# A minibinder against bacterial tRNA (guanine-N(1)-)-methyltransferase

Target, bacterial tRNA (guanine-N(1)-)-methyltransferase: MRIDILTLFPEFFASPLSCGLLGKAAEKGIVNIATLNIRDFSSDGYVDDAPFGGGSGMVMEIEPVYKAARSVMKENSKVIILSPSGERFCQKTALELSASEHLILICGRYEGIDARTSSVLGAREISIGDFILSGGEAAALSLIEAVARVLPGFLGNPESLKEESFNDGDLEYPHYTRPADFMGYKVPEVLLSGNHGLIKKYRESQKRKVKL

Starting binder: SEEDALEILEWAMARLEKYVPKEDVEELVRRMMENIGEARKLRDEFAKYVAKKIAKQVKDPEEQKINILAAKIALQGVLTAVRQLHEIEEARQ

The two are predicted to dock like this:
Amino acid sequence: MRIDILTLFPEFFASPLSCGLLGKAAEKGIVNIATLNIRDFSSDGYVDDAPFGGGSGMVMEIEPVYKAARSVMKENSKVIILSPSGERFCQKTALELSASEHLILICGRYEGIDARTSSVLGAREISIGDFILSGGEAAALSLIEAVARVLPGFLGNPESLKEESFNDGDLEYPHYTRPADFMGYKVPEVLLSGNHGLIKKYRESQKRKVKL
Amino acid sequence: SEEDALEILEWAMARLEKYVPKEDVEELVRRMMENIGEARKLRDEFAKYVAKKIAKQVKDPEEQKINILAAKIALQGVLTAVRQLHEIEEARQ
Repeated sequence: MRIDILTLFPEFFASPLSCGLLGKAAEKGIVNIATLNIRDFSSDGYVDDAPFGGGSGMVMEIEPVYKAARSVMKENSKVIILSPSGERFCQKTALELSASEHLILICGRYEGIDARTSSVLGAREISIGDFILSGGEAAALSLIEAVARVLPGFLGNPESLKEESFNDGDLEYPHYTRPADFMGYKVPEVLLSGNHGLIKKYRESQKRKVKL
Repeated sequence: SEEDALEILEWAMARLEKYVPKEDVEELVRRMMENIGEARKLRDEFAKYVAKKIAKQVKDPEEQKINILAAKIALQGVLTAVRQLHEIEEARQ
């Protein structure tokens, strides 16, 4: 999968994209991730302006964002704007995006991006939750991880088939490891029993539903 | 590396075998390797075949959609792996 990140802060992604499972996935060619600096597509070096109709703060101009997106856009591209006003990101959305060959992720700053941007680019606006961030960069990282981890070979473990349990609308059951007693907080006795039938029944009772 | 590409392919094929015979997935891979310029078209045709199989096996509309997405993700994995294997094969010539 190809992912192009449009941002004012490419350096935000320097460490996270090279670390852990995501860094290994990039080395395997499972994902190819690049950043584009939106400022490089400004004709005058400015990327923001005062909002029409007044108000506090600044708004990202449409032209630098449009030019950056068009520089990498293909017929099969999916364009995403990370915005607190966007549709709620969930596991179903991650699966839909994981079926794509190319994602273009637009990270906003200031009060947001000119509202025409989604219509002009055919973009989806996506929110990672009911909270406000300084910019879209942290939301983009969350989306990238959720999308990438369902791709073939990402986890590299024979147990990667566990990712399919989210397709059934269930979250994983609670996990415990040693010690069996931590400061009076004990592992459920059923998990220590060695009775696989009771363990399975208990684990099924502890799963939480997830919306897909 | 060739080992990484084969790992991706094995993972992706195992997911598809839930819906279609293993032999059909092996045939898809062989046809893609023989004609890499057609690999995307072959993927898209096979996706329609797998979707028809899923529609017969899974009757709940929401489960059907999720299984079709999972199959499409797996087919993208096949395409990724085949492209890597084809590049390695060309580099040896």

Every structure and outcome described here was computed, and none rests on a binding measurement.

## Trial 1: Ile73→Val

Ile73, on the binder's fourth helix, lay against target residues Leu95, Ser98, Ala99, Val150 and Leu151. Shortening it to valine was predicted to be neutral, and the starting design remained the template, the best design so far. Val73 still reached Ser98, Ala99 and Leu151, suggesting that this largely nonpolar patch could accept a slightly smaller side chain.

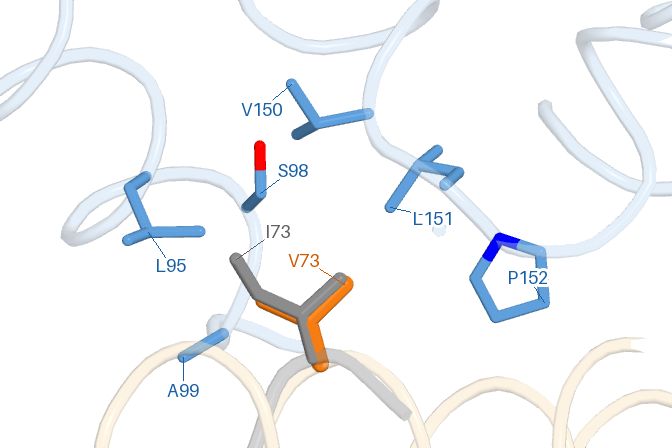
Ile73→Val, with the old side chain gray, the new one orange and target residues, including Leu95, Ala99 and Leu151, blue. Throughout, dashed lines are the polar contacts of just the one model drawn; the text follows the consensus of the predictions, so the two can differ.

## Trial 2: Gln76→Leu

The binder's Gln76, one turn further along helix 4, rested against the target's Glu101. Leucine made no appreciable difference to the prediction and was not kept. It contacted the target's Met1 instead, perhaps trading one modest contact for another.

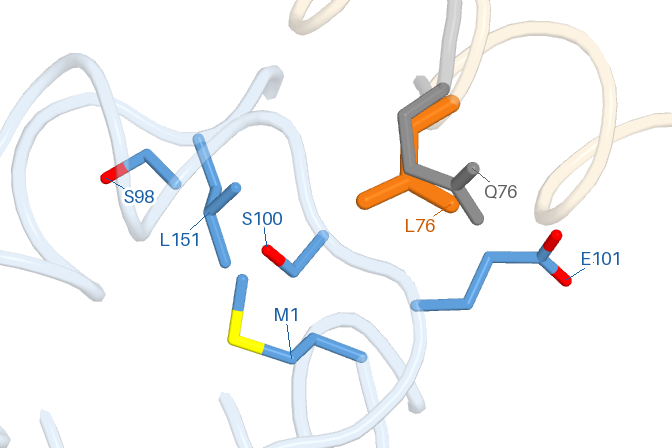
Gln76→Leu with target residues Met1, Ser100 and Glu101.

## Trial 3: Arg15→Gln/Ile73→Val

The valine replacement returned alongside a change to Arg15, on binder helix 1, which only grazed the target's Val150. The pair was predicted to be deleterious and was dropped. No reliable binding arrangement emerged. Since Val73 alone had been neutral, the loss of arginine probably mattered, either by itself or together with the smaller side chain at 73.

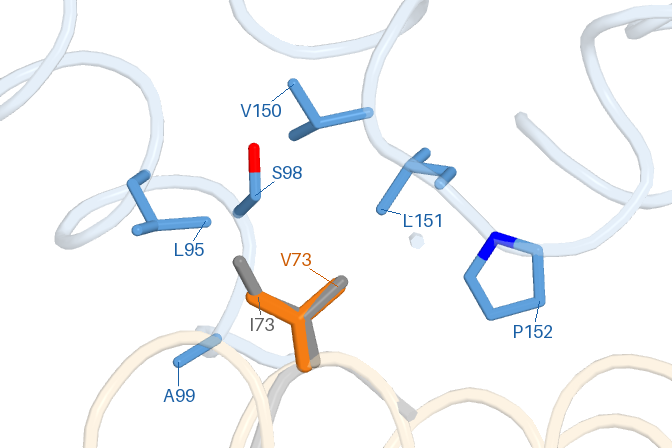
The Ile73→Val replacement among target residues Leu95, Ala99, Val150 and Leu151.

## Trial 4: Lys72→Gly

Lys72 on binder helix 4 made only marginal contact with the target's Ala99. The prediction for glycine was deleterious, so the template stood. The binder could not be placed with confidence. So small a contact hardly explains this, but glycine's flexibility may have destabilized the helix.

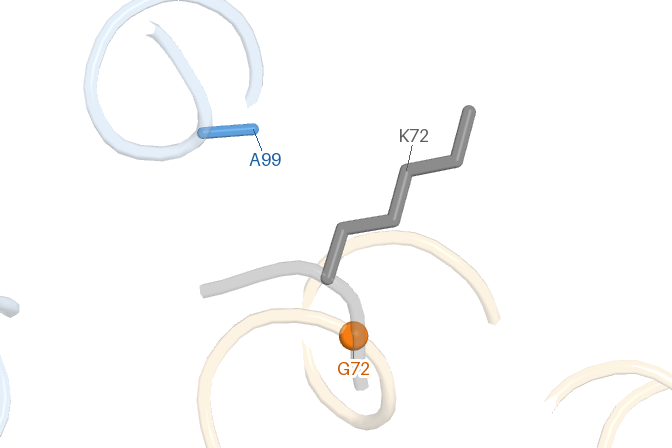
Lys72→Gly beside the target's Ala99.

## Trial 5: Lys65→Glu

Lys65, early in binder helix 4, had no consistent partner on the target. Reversing its charge was predicted to be beneficial, and this variant became the template. Glu65 formed a salt bridge with the target's Lys92, taking over from the binder's Glu62, while the binder's Arg15 settled against the target's Pro152. Replacing a positive charge near Lys92 with a negative one apparently outweighed the new proximity to the target's like-charged Glu96.

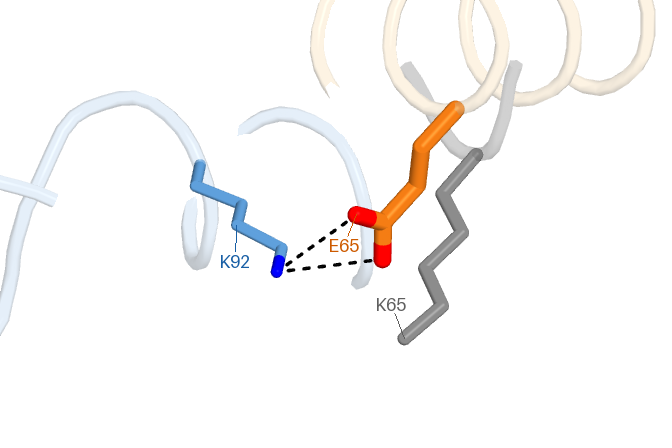
Lys65→Glu beside the target's Lys92.

## Trial 6: Gly77→Met

Gly77 on binder helix 4 just brushed the target's Pro152. Methionine was computed to be strongly deleterious and was discarded. The complex had no dependable geometry, plausibly because the helix approached the target too closely here to accommodate a long side chain easily.

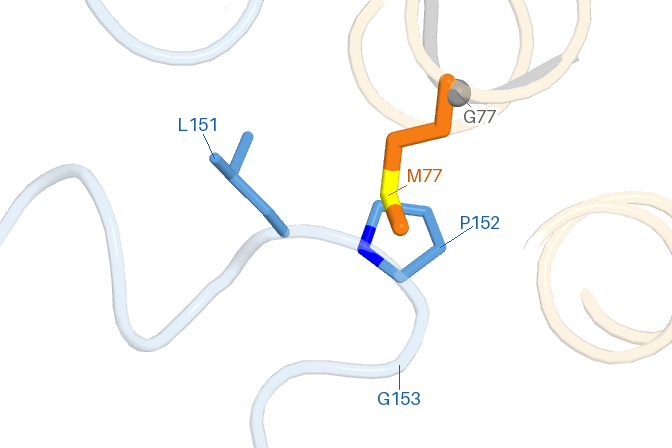
Gly77→Met laid onto the template's pose, with target residues Leu151, Pro152 and Gly153.

## Trial 7: Ala70→Leu

Ala70, also on binder helix 4, made no lasting contact with the target. The predicted effect of leucine was neutral, leaving the template unchanged. Leu70 only just reached the target's Leu95. Meanwhile the binder's Ile8 gained contact with the target's Pro152, and its Arg15 lost both that proline and a hydrogen bond to the target's Val150 backbone, so gains and losses may have cancelled.

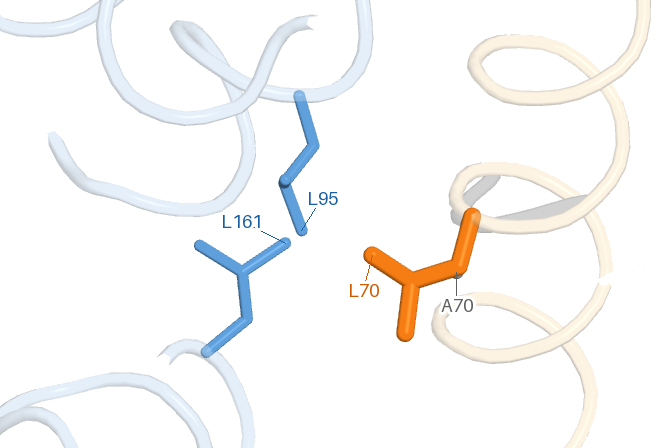
Ala70→Leu with target residues Leu95 and Leu161.

## Trial 8: Glu7→Arg/Ala74→Leu

In the binder, Glu7 on helix 1 formed a salt bridge with the target's Lys28, and Ala74 on helix 4 lightly touched the target's Pro152. Together the replacements were predicted to be strongly deleterious, and neither was retained. No trustworthy pose was found. Arginine may have repelled Lys28, or leucine crowded Pro152, but their effects were not separated.

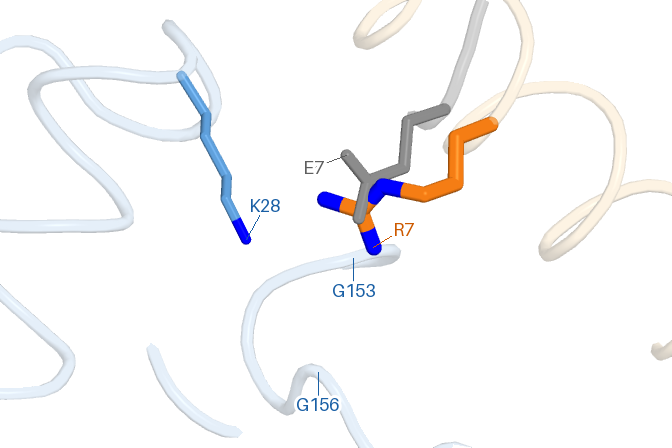
Glu7→Arg with target residues Lys28, Gly153 and Gly156.

## Trial 9: Glu63→Arg

Glu63, near the start of binder helix 4, skimmed the target's Asn167. This charge reversal came out neutral in the prediction and was not adopted. Arg63 touched Asn167 just as faintly, as might suit a peripheral position, although the binder's Arg15 no longer lay against the target's Pro152.

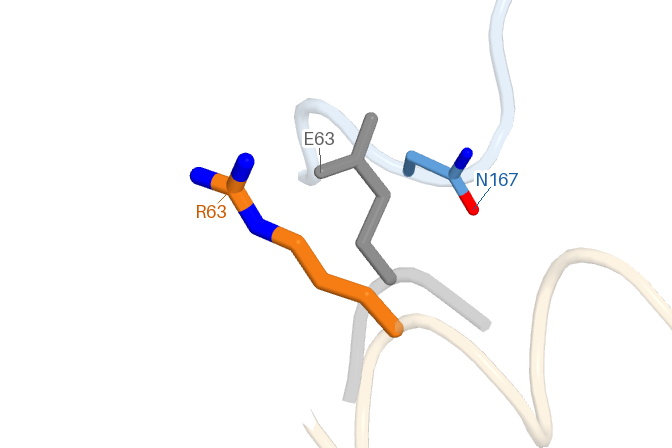
Glu63→Arg beside the target's Asn167.

## Trial 10: Ile73→Arg

The binder's Ile73 still occupied the target patch around Leu95, Val150 and Leu151. A strongly deleterious effect was predicted for arginine, and isoleucine stayed. The variant had no well-defined position on the target. Given the tolerance for valine, the likely problem was burying a long, charged side chain among nonpolar ones.

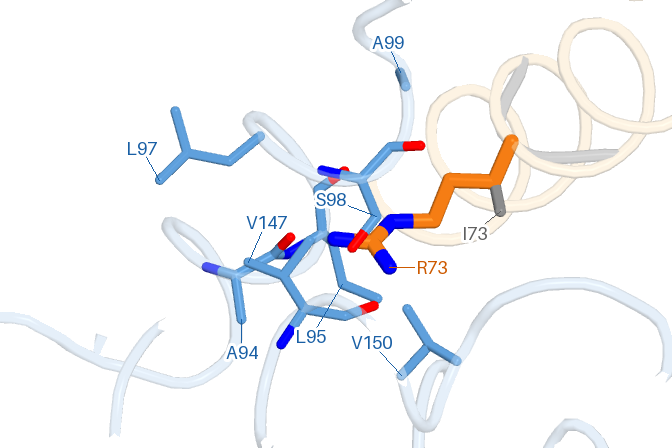
Ile73→Arg laid onto the template's pose, with target residues including Leu95, Ser98, Ala99 and Val150.

## Trial 11: Gln76→Asn

In the current template, the binder's Gln76 leaned on the target's Ser100 and Glu101. The shorter amide was predicted to be beneficial and was carried forward. Asn76 hydrogen-bonded to the backbone of the target's Ala99, which the leucine side chain tried earlier could not do.

Elsewhere, binder Ile8 met target Pro152, and binder Gln84 bonded to the target's Lys28 backbone. The binder's Arg15 lost its contacts with Val150 and Pro152, and its Arg83 lost a salt bridge to Glu101. The new backbone bonds may have more than repaid these losses.

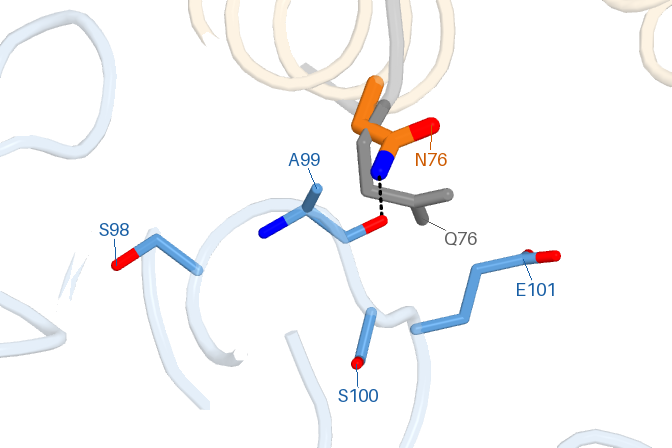
Gln76→Asn with target residues Ser98, Ala99, Ser100 and Glu101.

## Trial 12: Glu10→Ser/Thr80→Tyr

Glu10 on binder helix 1 had no stable target contact, while Thr80 on helix 4 grazed the target's Gly29. The combination was deleterious in the prediction and was set aside. Ser10 remained unengaged, and Tyr80 lay against Gly29 and hydrogen-bonded to its backbone.

The binder's Trp11 shifted from the target's Leu161 to Gly156, and binder Arg15 regained its contacts, but those just gained by Ile8 and Gln84 disappeared. These mixed changes do not clearly explain the result or implicate either replacement alone.

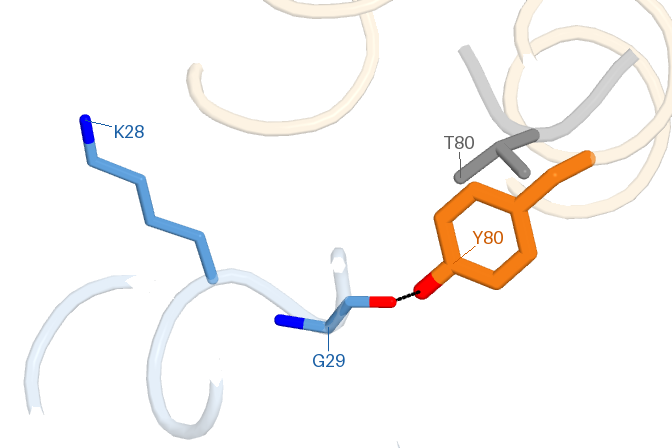
Thr80→Tyr with target residues Lys28 and Gly29.

## Trial 13: Trp11→Asp/Ala70→Leu

Trp11 on binder helix 1 covered the target's Leu151, Pro152 and Leu161, whereas binder Ala70 still lacked a steady partner. This pair was predicted to be strongly beneficial, and both replacements entered the template.

Asp11 sat against the target's Pro152 and Pro158 and hydrogen-bonded to the Gly153 backbone, while Leu70 packed against the target's Leu95. Binder Arg15 recovered its Val150 backbone bond and Pro152 contact, and binder Ile66 reached the target's Lys92. A small polar residue may have let the target loop sit more snugly while leucine extended the nonpolar contact. Leu70 had been neutral on an earlier template, but Asp11 was never tried alone, so the gain belongs to the pair.

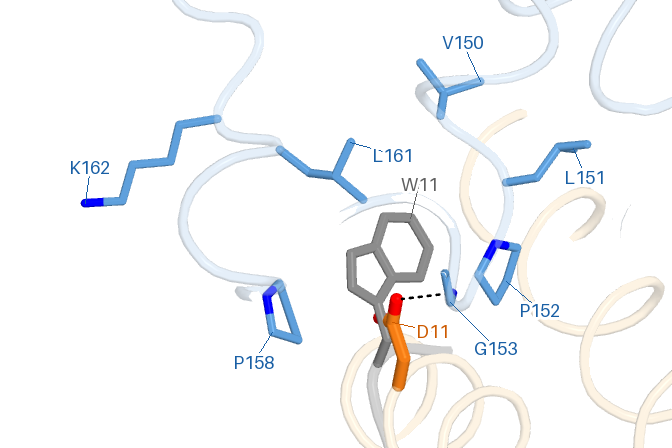
Trp11→Asp with target residues including Pro152, Gly153, Pro158 and Leu161.

## Trial 14: Glu7→Ser

The binder's Glu7 was still paired with the target's Lys28. Serine was predicted to be neutral, and the template kept glutamate. Ser7 had no regular target contact, implying that the salt bridge contributed little, as is common for charge pairs exposed to water.

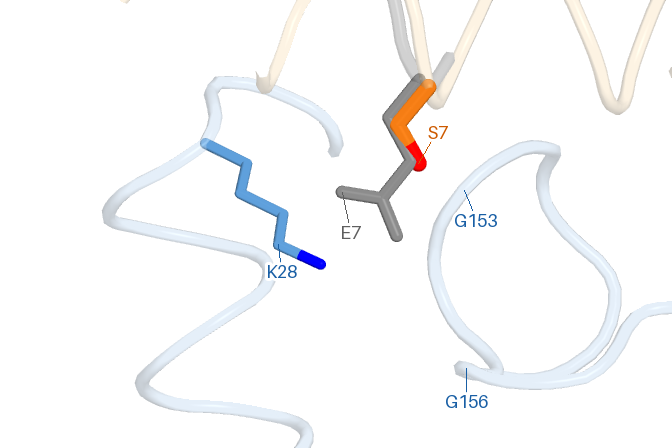
Glu7→Ser with target residues Lys28, Gly153 and Gly156.

## Trial 15: Asp4→Ser

Asp4, near the start of binder helix 1, rested against the target's Lys28. The computed outcome was neutral, and the replacement was not kept. Ser4 preserved the contact, which therefore seemed not to need a negative charge.

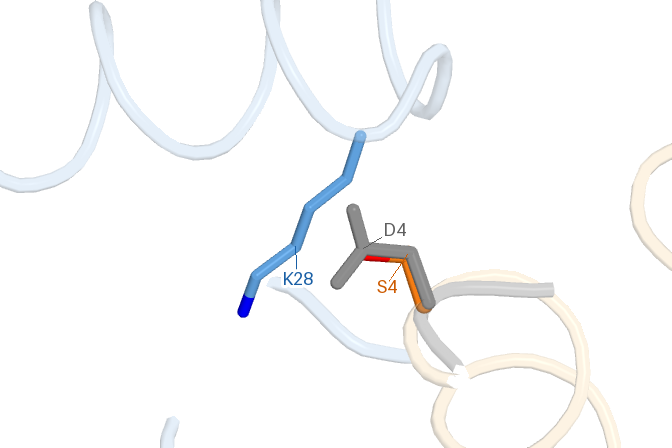
Asp4→Ser beside the target's Lys28.

## Trial 16: Gly77→Met

Methionine was tried again at binder Gly77, which in the updated template still barely reached the target's Pro152. It was predicted to be deleterious, and glycine remained. This time Met77 contacted the target's Ile30 and Pro152, but binder Ile8 lost Pro152 and binder Ile66 lost the target's Lys92 and Leu95. The extra bulk probably disturbed the seating of both helices, consistent with trial 6.

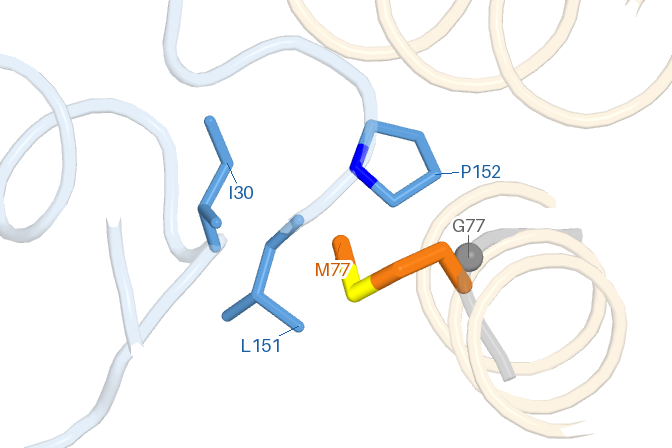
Gly77→Met with target residues Ile30, Leu151 and Pro152.

## Trial 17: Glu7→Asn

An uncharged amide replaced the binder's Glu7, the salt-bridge partner of the target's Lys28. The prediction was neutral, and the template did not change. Like serine, Asn7 found no steady partner, again suggesting that the bridge was dispensable.

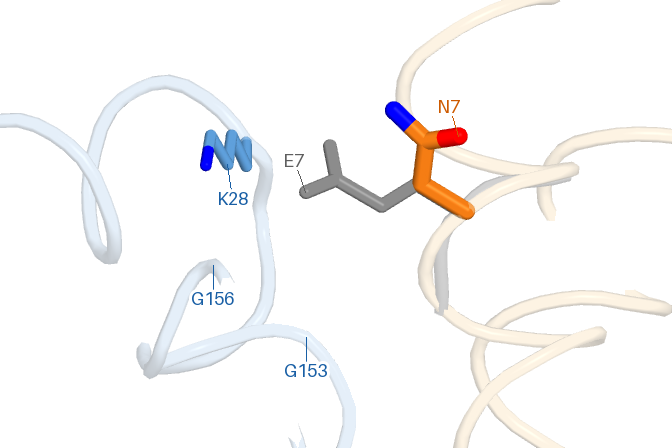
Glu7→Asn with target residues Lys28, Gly153 and Gly156.

## The final design

The best design came from trial 13 and carried Trp11→Asp/Lys65→Glu/Ala70→Leu/Gln76→Asn. Together these were predicted to be strongly beneficial relative to the start, and the interface was modelled with confidence.

Final binder: SEEDALEILEDAMARLEKYVPKEDVEELVRRMMENIGEARKLRDEFAKYVAKKIAKQVKDPEEQEINILLAKIALNGVLTAVRQLHEIEEARQ

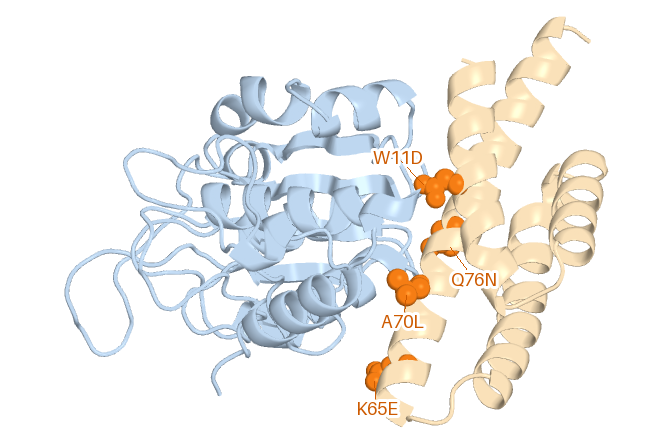
The final complex, with the target pale blue, the binder pale orange and side chains that differ from the start as orange spheres.

## What the target wants from a binder

The predictions favored a nonpolar face on binder helix 4, where Ile66, Leu69, Leu70 and Ile73 gathered around the target's Leu95 and Ile73 also reached Val150 and Leu151. Flanking it, they favored an acid at binder position 65 for the target's Lys92 and a short amide at 76 for the Ala99 backbone.

On helix 1, binder Ile8, Asp11, Ala12 and Arg15 surrounded the target's Pro152, with Asp11 and Arg15 bonding to the nearby backbone. Aspartate at 11 was favored in combination with leucine at 70. The binder's Arg40 and Arg43 paired with the target's Glu101, and its Gln84 bonded to the Lys28 backbone, though none of these three was varied. Binder positions 4, 7 and 63 tolerated the single polar replacements tried.

The predictions argued against arginine at binder position 73, bulk at 77 and glycine at 72. They also disfavored Arg15→Gln/Ile73→Val, Glu7→Arg/Ala74→Leu and Glu10→Ser/Thr80→Tyr as pairs.